The nanobody in this run covers a largely hydrophobic patch on an SCP2 domain-containing protein from the Bacteroidota/Chlorobiota group, formed by two helical stretches and the edge of a strand. All structures here are predictions, and every effect on binding is computed from them rather than measured.

Target sequence: MNLNEIKESITKISEKSNKKFNSKLKFIFDDGVIFIDDTKDKIDINNNDCKAECSIKISNDNFHKLIKKELNVSLALINGDIIIEGDMSIAIKIAELFE

Starting nanobody: QVQLVETGGGLVQAGGSLRLSCAASGNTGSIFLMGWFRQAPGKQRELVAAISIVGGTTYADSVKGRFTISRDNTKGSVYLQMNSLKPEDTAVYYCAALTLPPGRKTEAYWGRGTQVTVSS

In silico complex, binder last:
């Protein structure tokens, strides 16, 4: 799954969700970043490597497994296949979107 | 810095029950996730059950309906109630915790393990 396909998937997930995080979130993939700014009326999703209150590092392959519900999230976190940095409350909200 | 101590292991007959406890000490306020893993001789360590800070639970398919994970937020302890035990459940059971300290990355901590032996 390439970065453009990932960005499309994240955009679709955000459009389906009516929830606002009022925060900045960054996904860090093998080949780039997806930065999400939900601090204004319109959500902004782009590829700029900006500062975020919560960052999630995950491989492209593991992200593909995640959206297909084929990844054990608890195991991936314990093994270091997913690494979270920053605000725990934002991390919890994002985890709820994927389960 | 988190230290984890498992208790409650032992020898039990098939069909029996055990309750495992994991006491966490140190910087426990940063714990994001706790869980139980097991490793049988000659096998890889596998997830048994996990519970998040908000109470969301995950179970391995092999233990669903038989095992229950729970926690006591006031003591920072996590428990595994194991019912209807089978010889296949024989393993060393490890407690694990994932921390997310402010301004830091997630980090995993492991206990020393407790033996569970289920005789037929």
């Amino acid at each position: 799954m390439n970065l453009n396909e990932i960005k499309e998937s994240i955009t679709k997930i955000s459009e389906k969700s009516n929830k606002k995080f009022n925060s900045k979130l960054k996904f860090i993939f093998d080949d780039g970043v997806i930065f999400i700014d939900d601090t204004k009326d319109k959500i902004d999703i782009n590829n700029n490597d900006c500062k975020a209150e919560c960052s999630i590092k995950i491989s492209n392959d593991n992200f593909h497994k995640l959206i297909k519900k084929e990844l054990n999230v608890s195991l991936a976190l314990i093994n270091g296949d997913i690494i979270i940095e920053g605000d725990m409350s934002i991390a919890i909200k994002i985890a709820e979107l994927f389960e | 810095q988190v230290q984890l101590v498992e208790t409650g292991g032992g020898l039990v007959q098939a069909g029996g029950s055990l309750r495992l406890s994991c006491a966490a000490s140190g910087n426990t306020g940063s714990i994001f996730l706790m869980g139980w893993f097991r490793q049988a001789p000659g096998k890889q360590r596998e997830l048994v059950a996990a519970i998040s800070i908000v109470g969301g639970t995950t179970y391995a398919d092999s233990v669903k309906g038989r095992f229950t994970i729970s926690r006591d937020n006031t003591k920072g302890s996590v428990y595994l109630q194991m019912n209807s035990l089978k010889p296949e459940d024989t393993a060393v059971y490890y407690c694990a915790a994932l921390t997310l300290p402010p301004g830091r990355k997630t980090e995993a901590y492991w206990g020393r393990g407790t033996q569970v032996t289920v005789s037929s």

Numbering runs sequentially along each chain, with no antibody scheme. Each variant is made from, and compared with, the best design so far, called the template.

## Variant 1: positions 98 and 106

Changing Leu98 to Met and Thr106 to Val in CDR3 makes predicted binding much weaker. In the template, Leu98 rests on target Leu77 and Ile78, while Thr106 hydrogen-bonds to the backbone of target Ile84. Valine lacks threonine's hydroxyl, but the variant cannot be placed reliably, so the cause stays open.

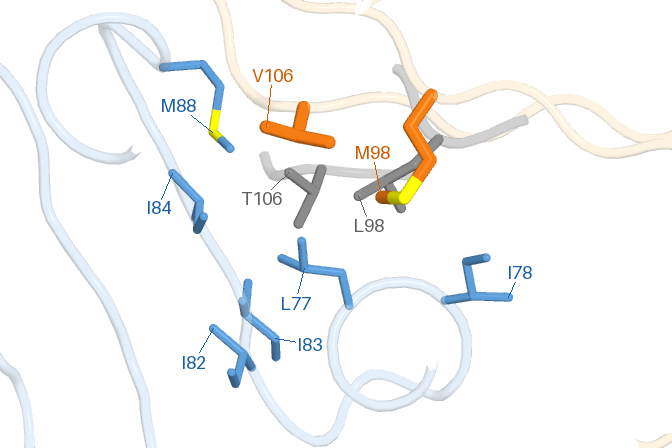
Leu98 to Met and Thr106 to Val near target Leu77, Ile78 and Ile84, with old side chains gray, new ones orange and target residues blue. In every panel, a dashed line is a polar contact in that particular model; the discussion ignores those that don't recur across predictions.

## Variant 2: position 100

With Leu100 to Gly in CDR3, the design is predicted to bind worse. Leucine covers target Ile84 and Met88, whereas glycine only grazes Met88. The binder's Phe32 also leaves target Ala91 and Ile92, suggesting that the leucine supports a shared hydrophobic cluster.

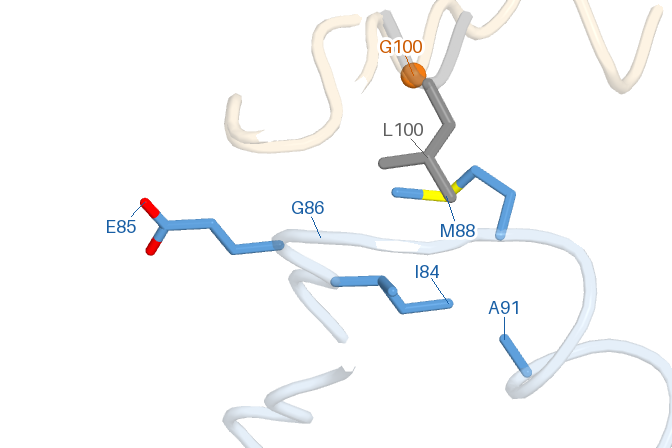
Leu100 to Gly beside target Ile84, Met88 and Ala91.

## Variant 3: position 56

Gly56 to Arg in CDR2 is favored by the calculation and enters the template. Glycine has no consistent partner, while arginine just reaches target Glu96. The contact is light, but opposite charges plausibly help.

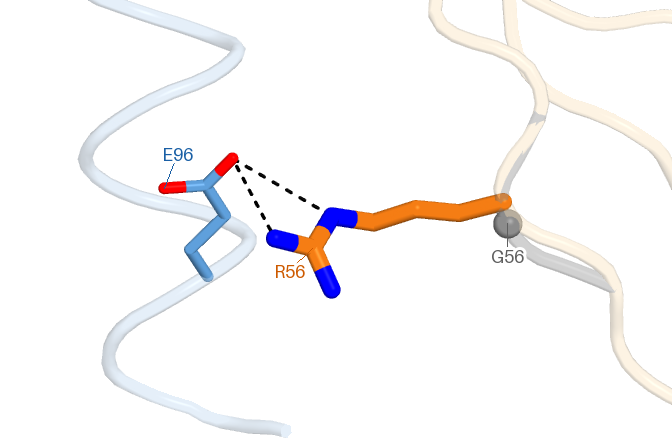
Gly56 to Arg near target Glu96.

## Variant 4: positions 32, 33, 100 and 106

Phe32 to Arg and Leu33 to Val in CDR1, with Leu100 to Phe and Thr106 to Ser, are computed to be very unfavorable. Phe32 spans target Ile84, Met88, Ala91 and Ile92; arginine, a poor match for this nonpolar surface, keeps only Met88. Val33 draws back from target Ser74, and Ser106 retains its hydrogen bonds to target Ile84 but loses the packing. Phe100 trades target Glu85 for Leu77.

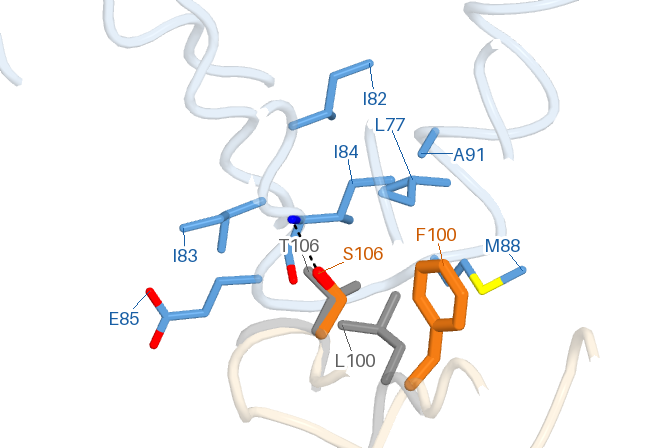
Leu100 to Phe and Thr106 to Ser near target Leu77, Ile84 and Met88.

## Variant 5: position 103

The modelled interaction gets much weaker with Gly103 to Leu in CDR3. Both residues merely brush target Glu85, so contacts offer no explanation. The loop may need a backbone shape that glycine adopts more easily.

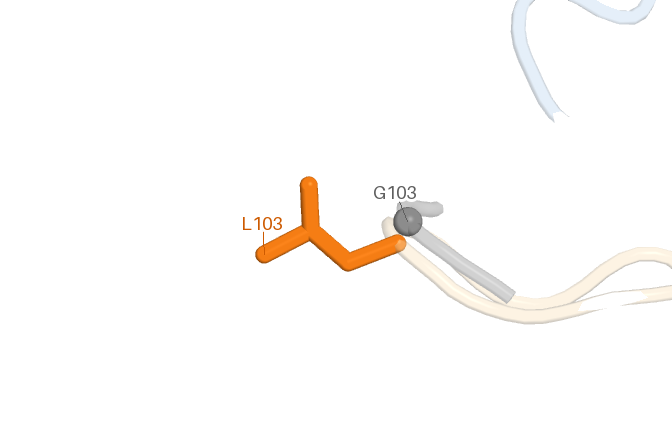
Gly103 to Leu, with no target residue close enough to draw.

## Variant 6: positions 54 and 104

Predicted binding is stronger with Val54 to Thr in CDR2 and Arg104 to Gly in CDR3, and both are carried forward. Threonine, similar in shape to valine, stays against target Ile92 and adds a hydrogen bond to Glu96. Position 104 skims target Ile84, Glu85 and Gly86 as before. The new bond is a plausible reason, though neither change is tested alone.

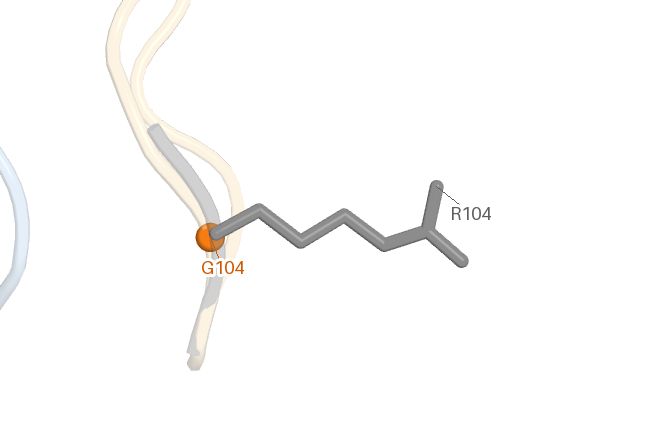
Arg104 to Gly, with no target residue near enough to show.

## Variant 7: position 100

Leu100 to Phe on its own is disfavored by the calculation. The ring still meets target Ile84 and Met88, but the binder's Phe32 loses target Ala91 and Ile92, and its Ile53 loses Ile92 too. Extra bulk apparently displaces the neighbors.

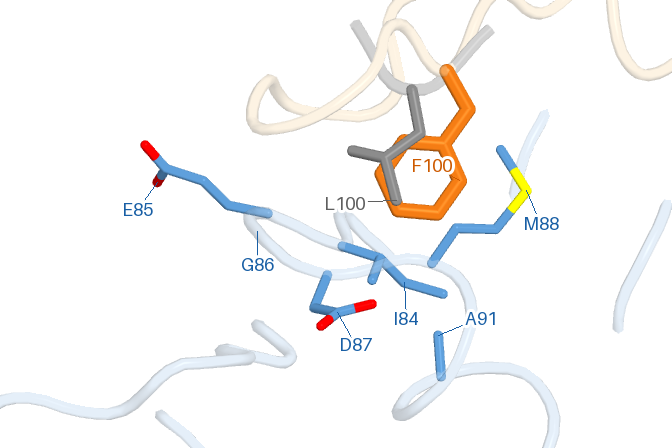
Leu100 to Phe beside target Ile84, Met88 and Ala91.

## Variant 8: position 32

Changing Phe32 to Ser leaves a design predicted to bind far worse. Of the ring's broad hydrophobic footprint, only a faint contact with target Met88 survives. The binder's Ile53 and Thr54 also come off target Ile92, and the bond to target Glu96 disappears, as though the ring holds CDR2 in position.

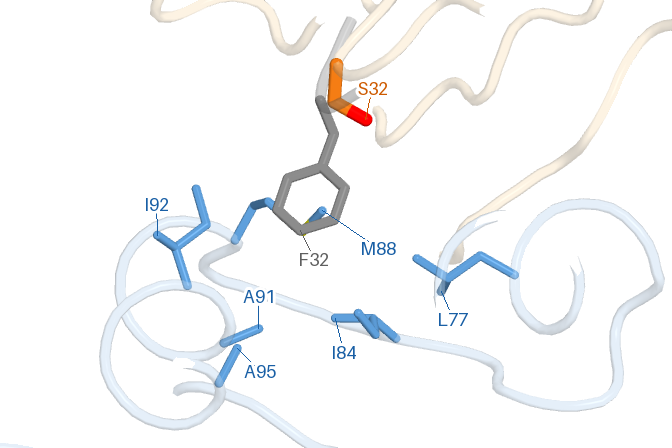
Phe32 to Ser facing target Ile84, Met88, Ala91 and Ile92.

## Variant 9: positions 30, 58, 98 and 106

Ser30 to Arg in CDR1, Thr58 to Ser in CDR2, Leu98 to Ala and Thr106 to Val are together strongly disfavored by the calculation. Positions 30 and 58 remain peripheral. Ala98 gives up target Leu77 and scarcely reaches Ile78, while Val106 keeps the backbone pairing with target Ile84 but loses the side-chain hydrogen bond. New contacts elsewhere, including binder Ser52 bonding to target Glu96, evidently do not compensate.

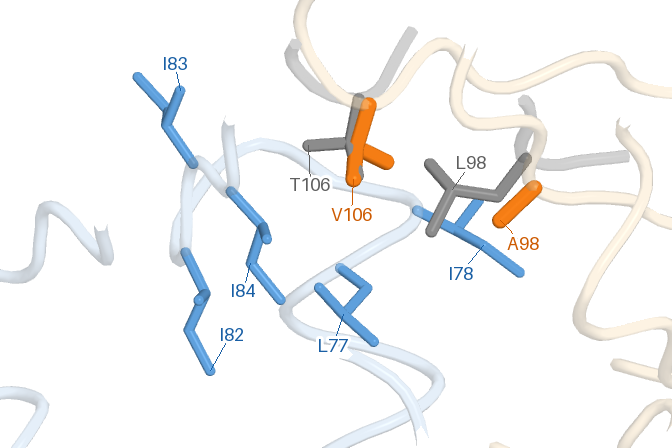
Leu98 to Ala and Thr106 to Val near target Leu77, Ile78 and Ile84.

## Variant 10: positions 32, 58, 96 and 100

Predicted binding is far weaker after Phe32 to Tyr, Thr58 to Tyr and, in CDR3, Ala96 to Leu and Leu100 to Val. Both residues covering target Met88 change, and larger side chains replace those near target Glu99 and Ile78. With no dependable pose, the loss cannot be traced.

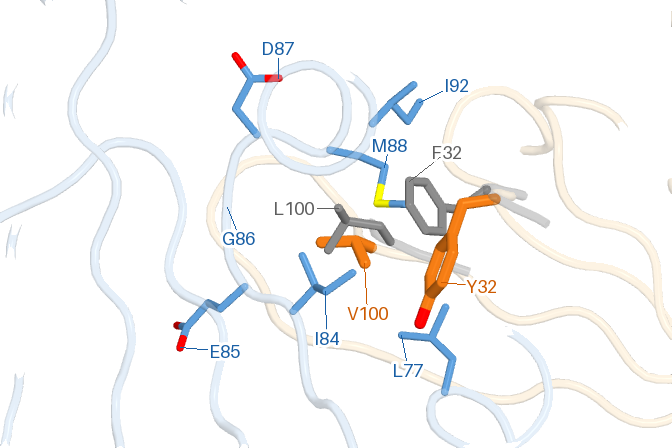
Phe32 to Tyr and Leu100 to Val near target Ile84, Met88 and Ile92.

## Variant 11: positions 104 and 105

Gly104 to Asp with Lys105 to Gln, both in CDR3, is computed to be unfavorable. Asp104 gains a backbone hydrogen bond to target Gly86, and Gln105 lies on target Ile83 and Glu85 as lysine does, but binder Thr54 loses its bond to target Glu96. Adding negative charge and removing positive charge beside Glu85 may also cost something.

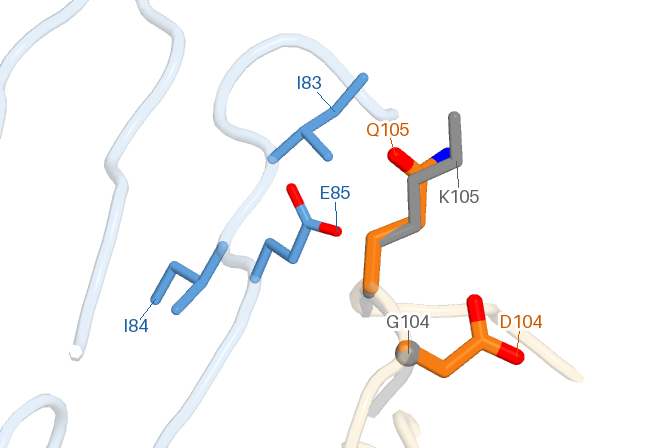
Gly104 to Asp and Lys105 to Gln by target Ile83, Ile84 and Glu85.

## Variant 12: positions 56 and 97

The modelled interaction gets weaker with Arg56 to Leu and, in CDR3, Ala97 to Gly. In this template Arg56 forms salt bridges with target Glu96 and Glu99. Leucine only leans on Glu99, and binder Thr54 again loses its hydrogen bond. Position 97 stays marginal at target Ile78, making the lost charge the likelier cause.

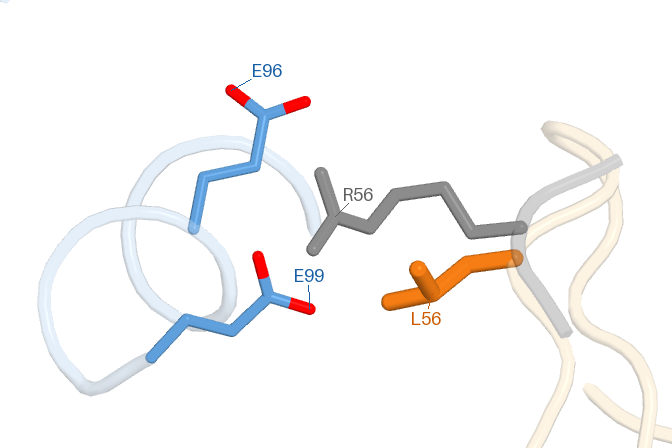
Arg56 to Leu beside target Glu96 and Glu99.

## Variant 13: positions 32, 33, 100 and 105

A design combining Phe32 to Met, Leu33 to Gln, Leu100 to Trp and Lys105 to His is predicted to bind much worse. Trp100 adds target Ala91 and a hydrogen bond to the Gly86 backbone, Gln33 bonds to target Ser74, and His105 keeps lysine's contacts. However, Met32 holds only target Met88, and binder Ile53 and Thr54 leave target Ile92, which may outweigh those gains.

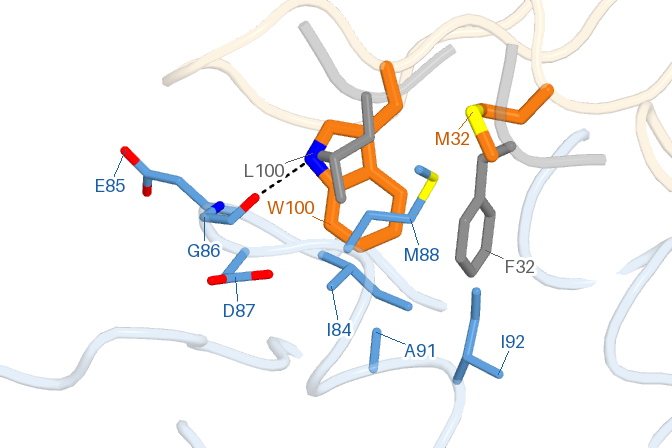
Phe32 to Met and Leu100 to Trp near target Gly86, Met88, Ala91 and Ile92.

## Variant 14: positions 31, 32, 100 and 103

Ile31 to Ser in CDR1, Phe32 to Tyr, Leu100 to Phe and Gly103 to Ala make predicted binding much weaker. Ser31, Tyr32 and Ala103 have no lasting contacts, Phe100 keeps only target Met88, and binder Ile53 and Thr54 release target Ile92. Tyrosine's hydroxyl may suit the nonpolar patch poorly, but Phe100 is already disfavored alone.

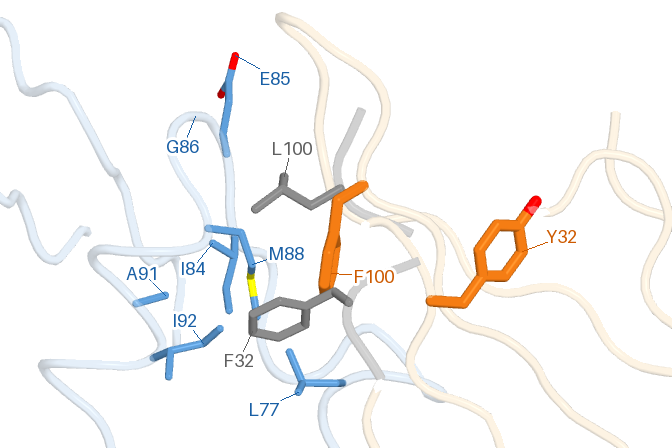
Phe32 to Tyr and Leu100 to Phe near target Ile84, Met88 and Ile92.

## Variant 15: positions 32, 52, 58 and 105

The modelled interaction gets stronger with Phe32 to Val, Ser52 to Trp in CDR2, Thr58 to Asn and Lys105 to Arg, and all four join the template. Val32 keeps only target Met88, and binder Leu100 loses target Ile84. But where serine has no stable partner, Trp52 spreads over target Leu77, Ile92, Ala95 and Glu99, hydrogen-bonding to the last. Asn58 stays peripheral, and Arg105 preserves lysine's contacts. The tryptophan seems to take over as aromatic anchor, though no variant isolates it.

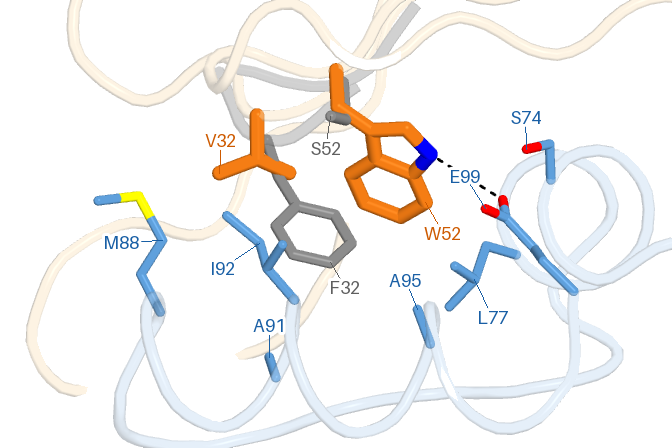
Phe32 to Val and Ser52 to Trp against target Leu77, Met88, Ile92, Ala95 and Glu99.

## Variant 16: positions 33, 53, 56 and 58

Leu33 to Val, plus Ile53 to Glu, Arg56 to Lys and Asn58 to Ile in CDR2, is computed to be highly unfavorable. Val33 loses target Ser74, Lys56 fails to keep the salt bridge to target Glu99, and binder Trp52 loses its bond there. Ile58 now touches that glutamate and Glu53 meets target Met88 and Ile92, both poor matches in polarity.

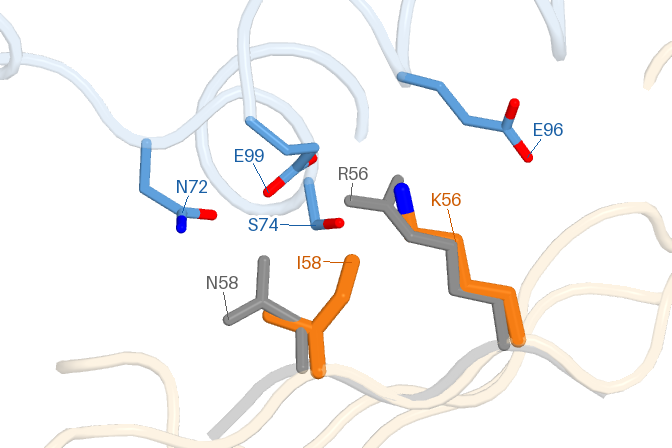
Arg56 to Lys and Asn58 to Ile near target Glu96 and Glu99.

## Variant 17: position 104

Gly104 to Ala leaves predicted binding essentially unchanged, and the template keeps glycine. Glycine's backbone hydrogen bond to target Gly86 gives way to light contacts with Ile84, Glu85 and Gly86, so that bond appears dispensable.

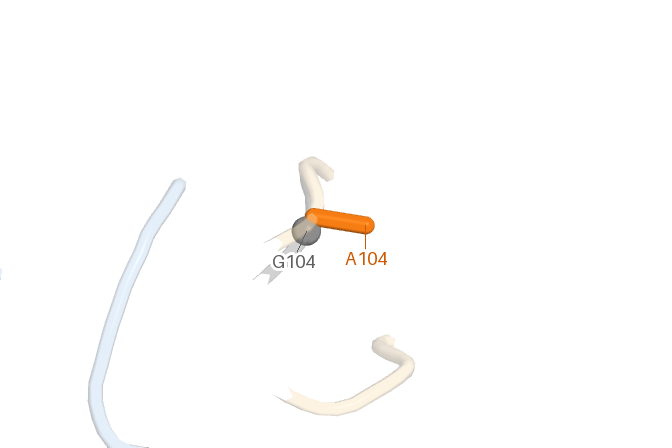
Gly104 to Ala, with no target residue within drawing range.

## What the target wants

The best design is variant 15, which also carries the changes from variants 3 and 6. Its modelled interface is confident, and it is predicted to bind far better than the start.

Final nanobody: QVQLVETGGGLVQAGGSLRLSCAASGNTGSIVLMGWFRQAPGKQRELVAAIWITGRTNYADSVKGRFTISRDNTKGSVYLQMNSLKPEDTAVYYCAALTLPPGGRTEAYWGRGTQVTVSS

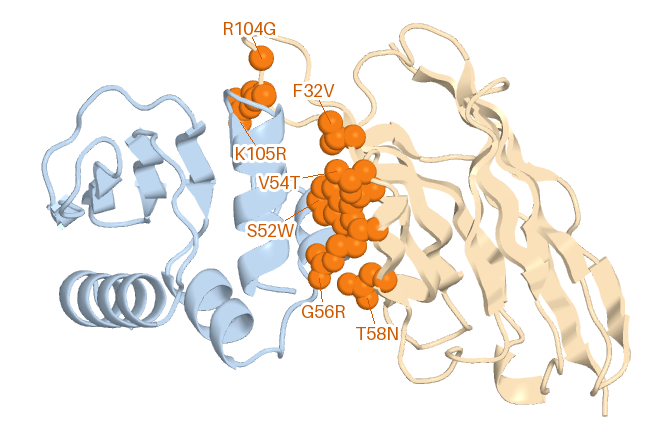
The final complex, with the target pale blue, the binder pale orange and side chains that differ from the start as orange spheres.

The predictions favor a hydrophobic center with an aromatic residue on target Ile92, supplied by either Phe32 or Trp52 with Val32. Leucine suits position 100 over target Met88 better than glycine or phenylalanine. Leu98 and the framework's Phe37 and Trp110 cover target Ile78, while Thr106 pairs with the strand at target Ile84, though none of these is tested alone.

At the rim, the calculation favors arginine at 56, facing target Glu96 and Glu99. The best designs also keep a long, basic side chain at 105 beside target Glu85, and Thr54 on target Ile92. Position 104 accepts glycine or alanine. The predictions argue against bulk at 103, shrinking Phe32 without another anchor, and combinations that shift charge toward negative near the target's glutamates.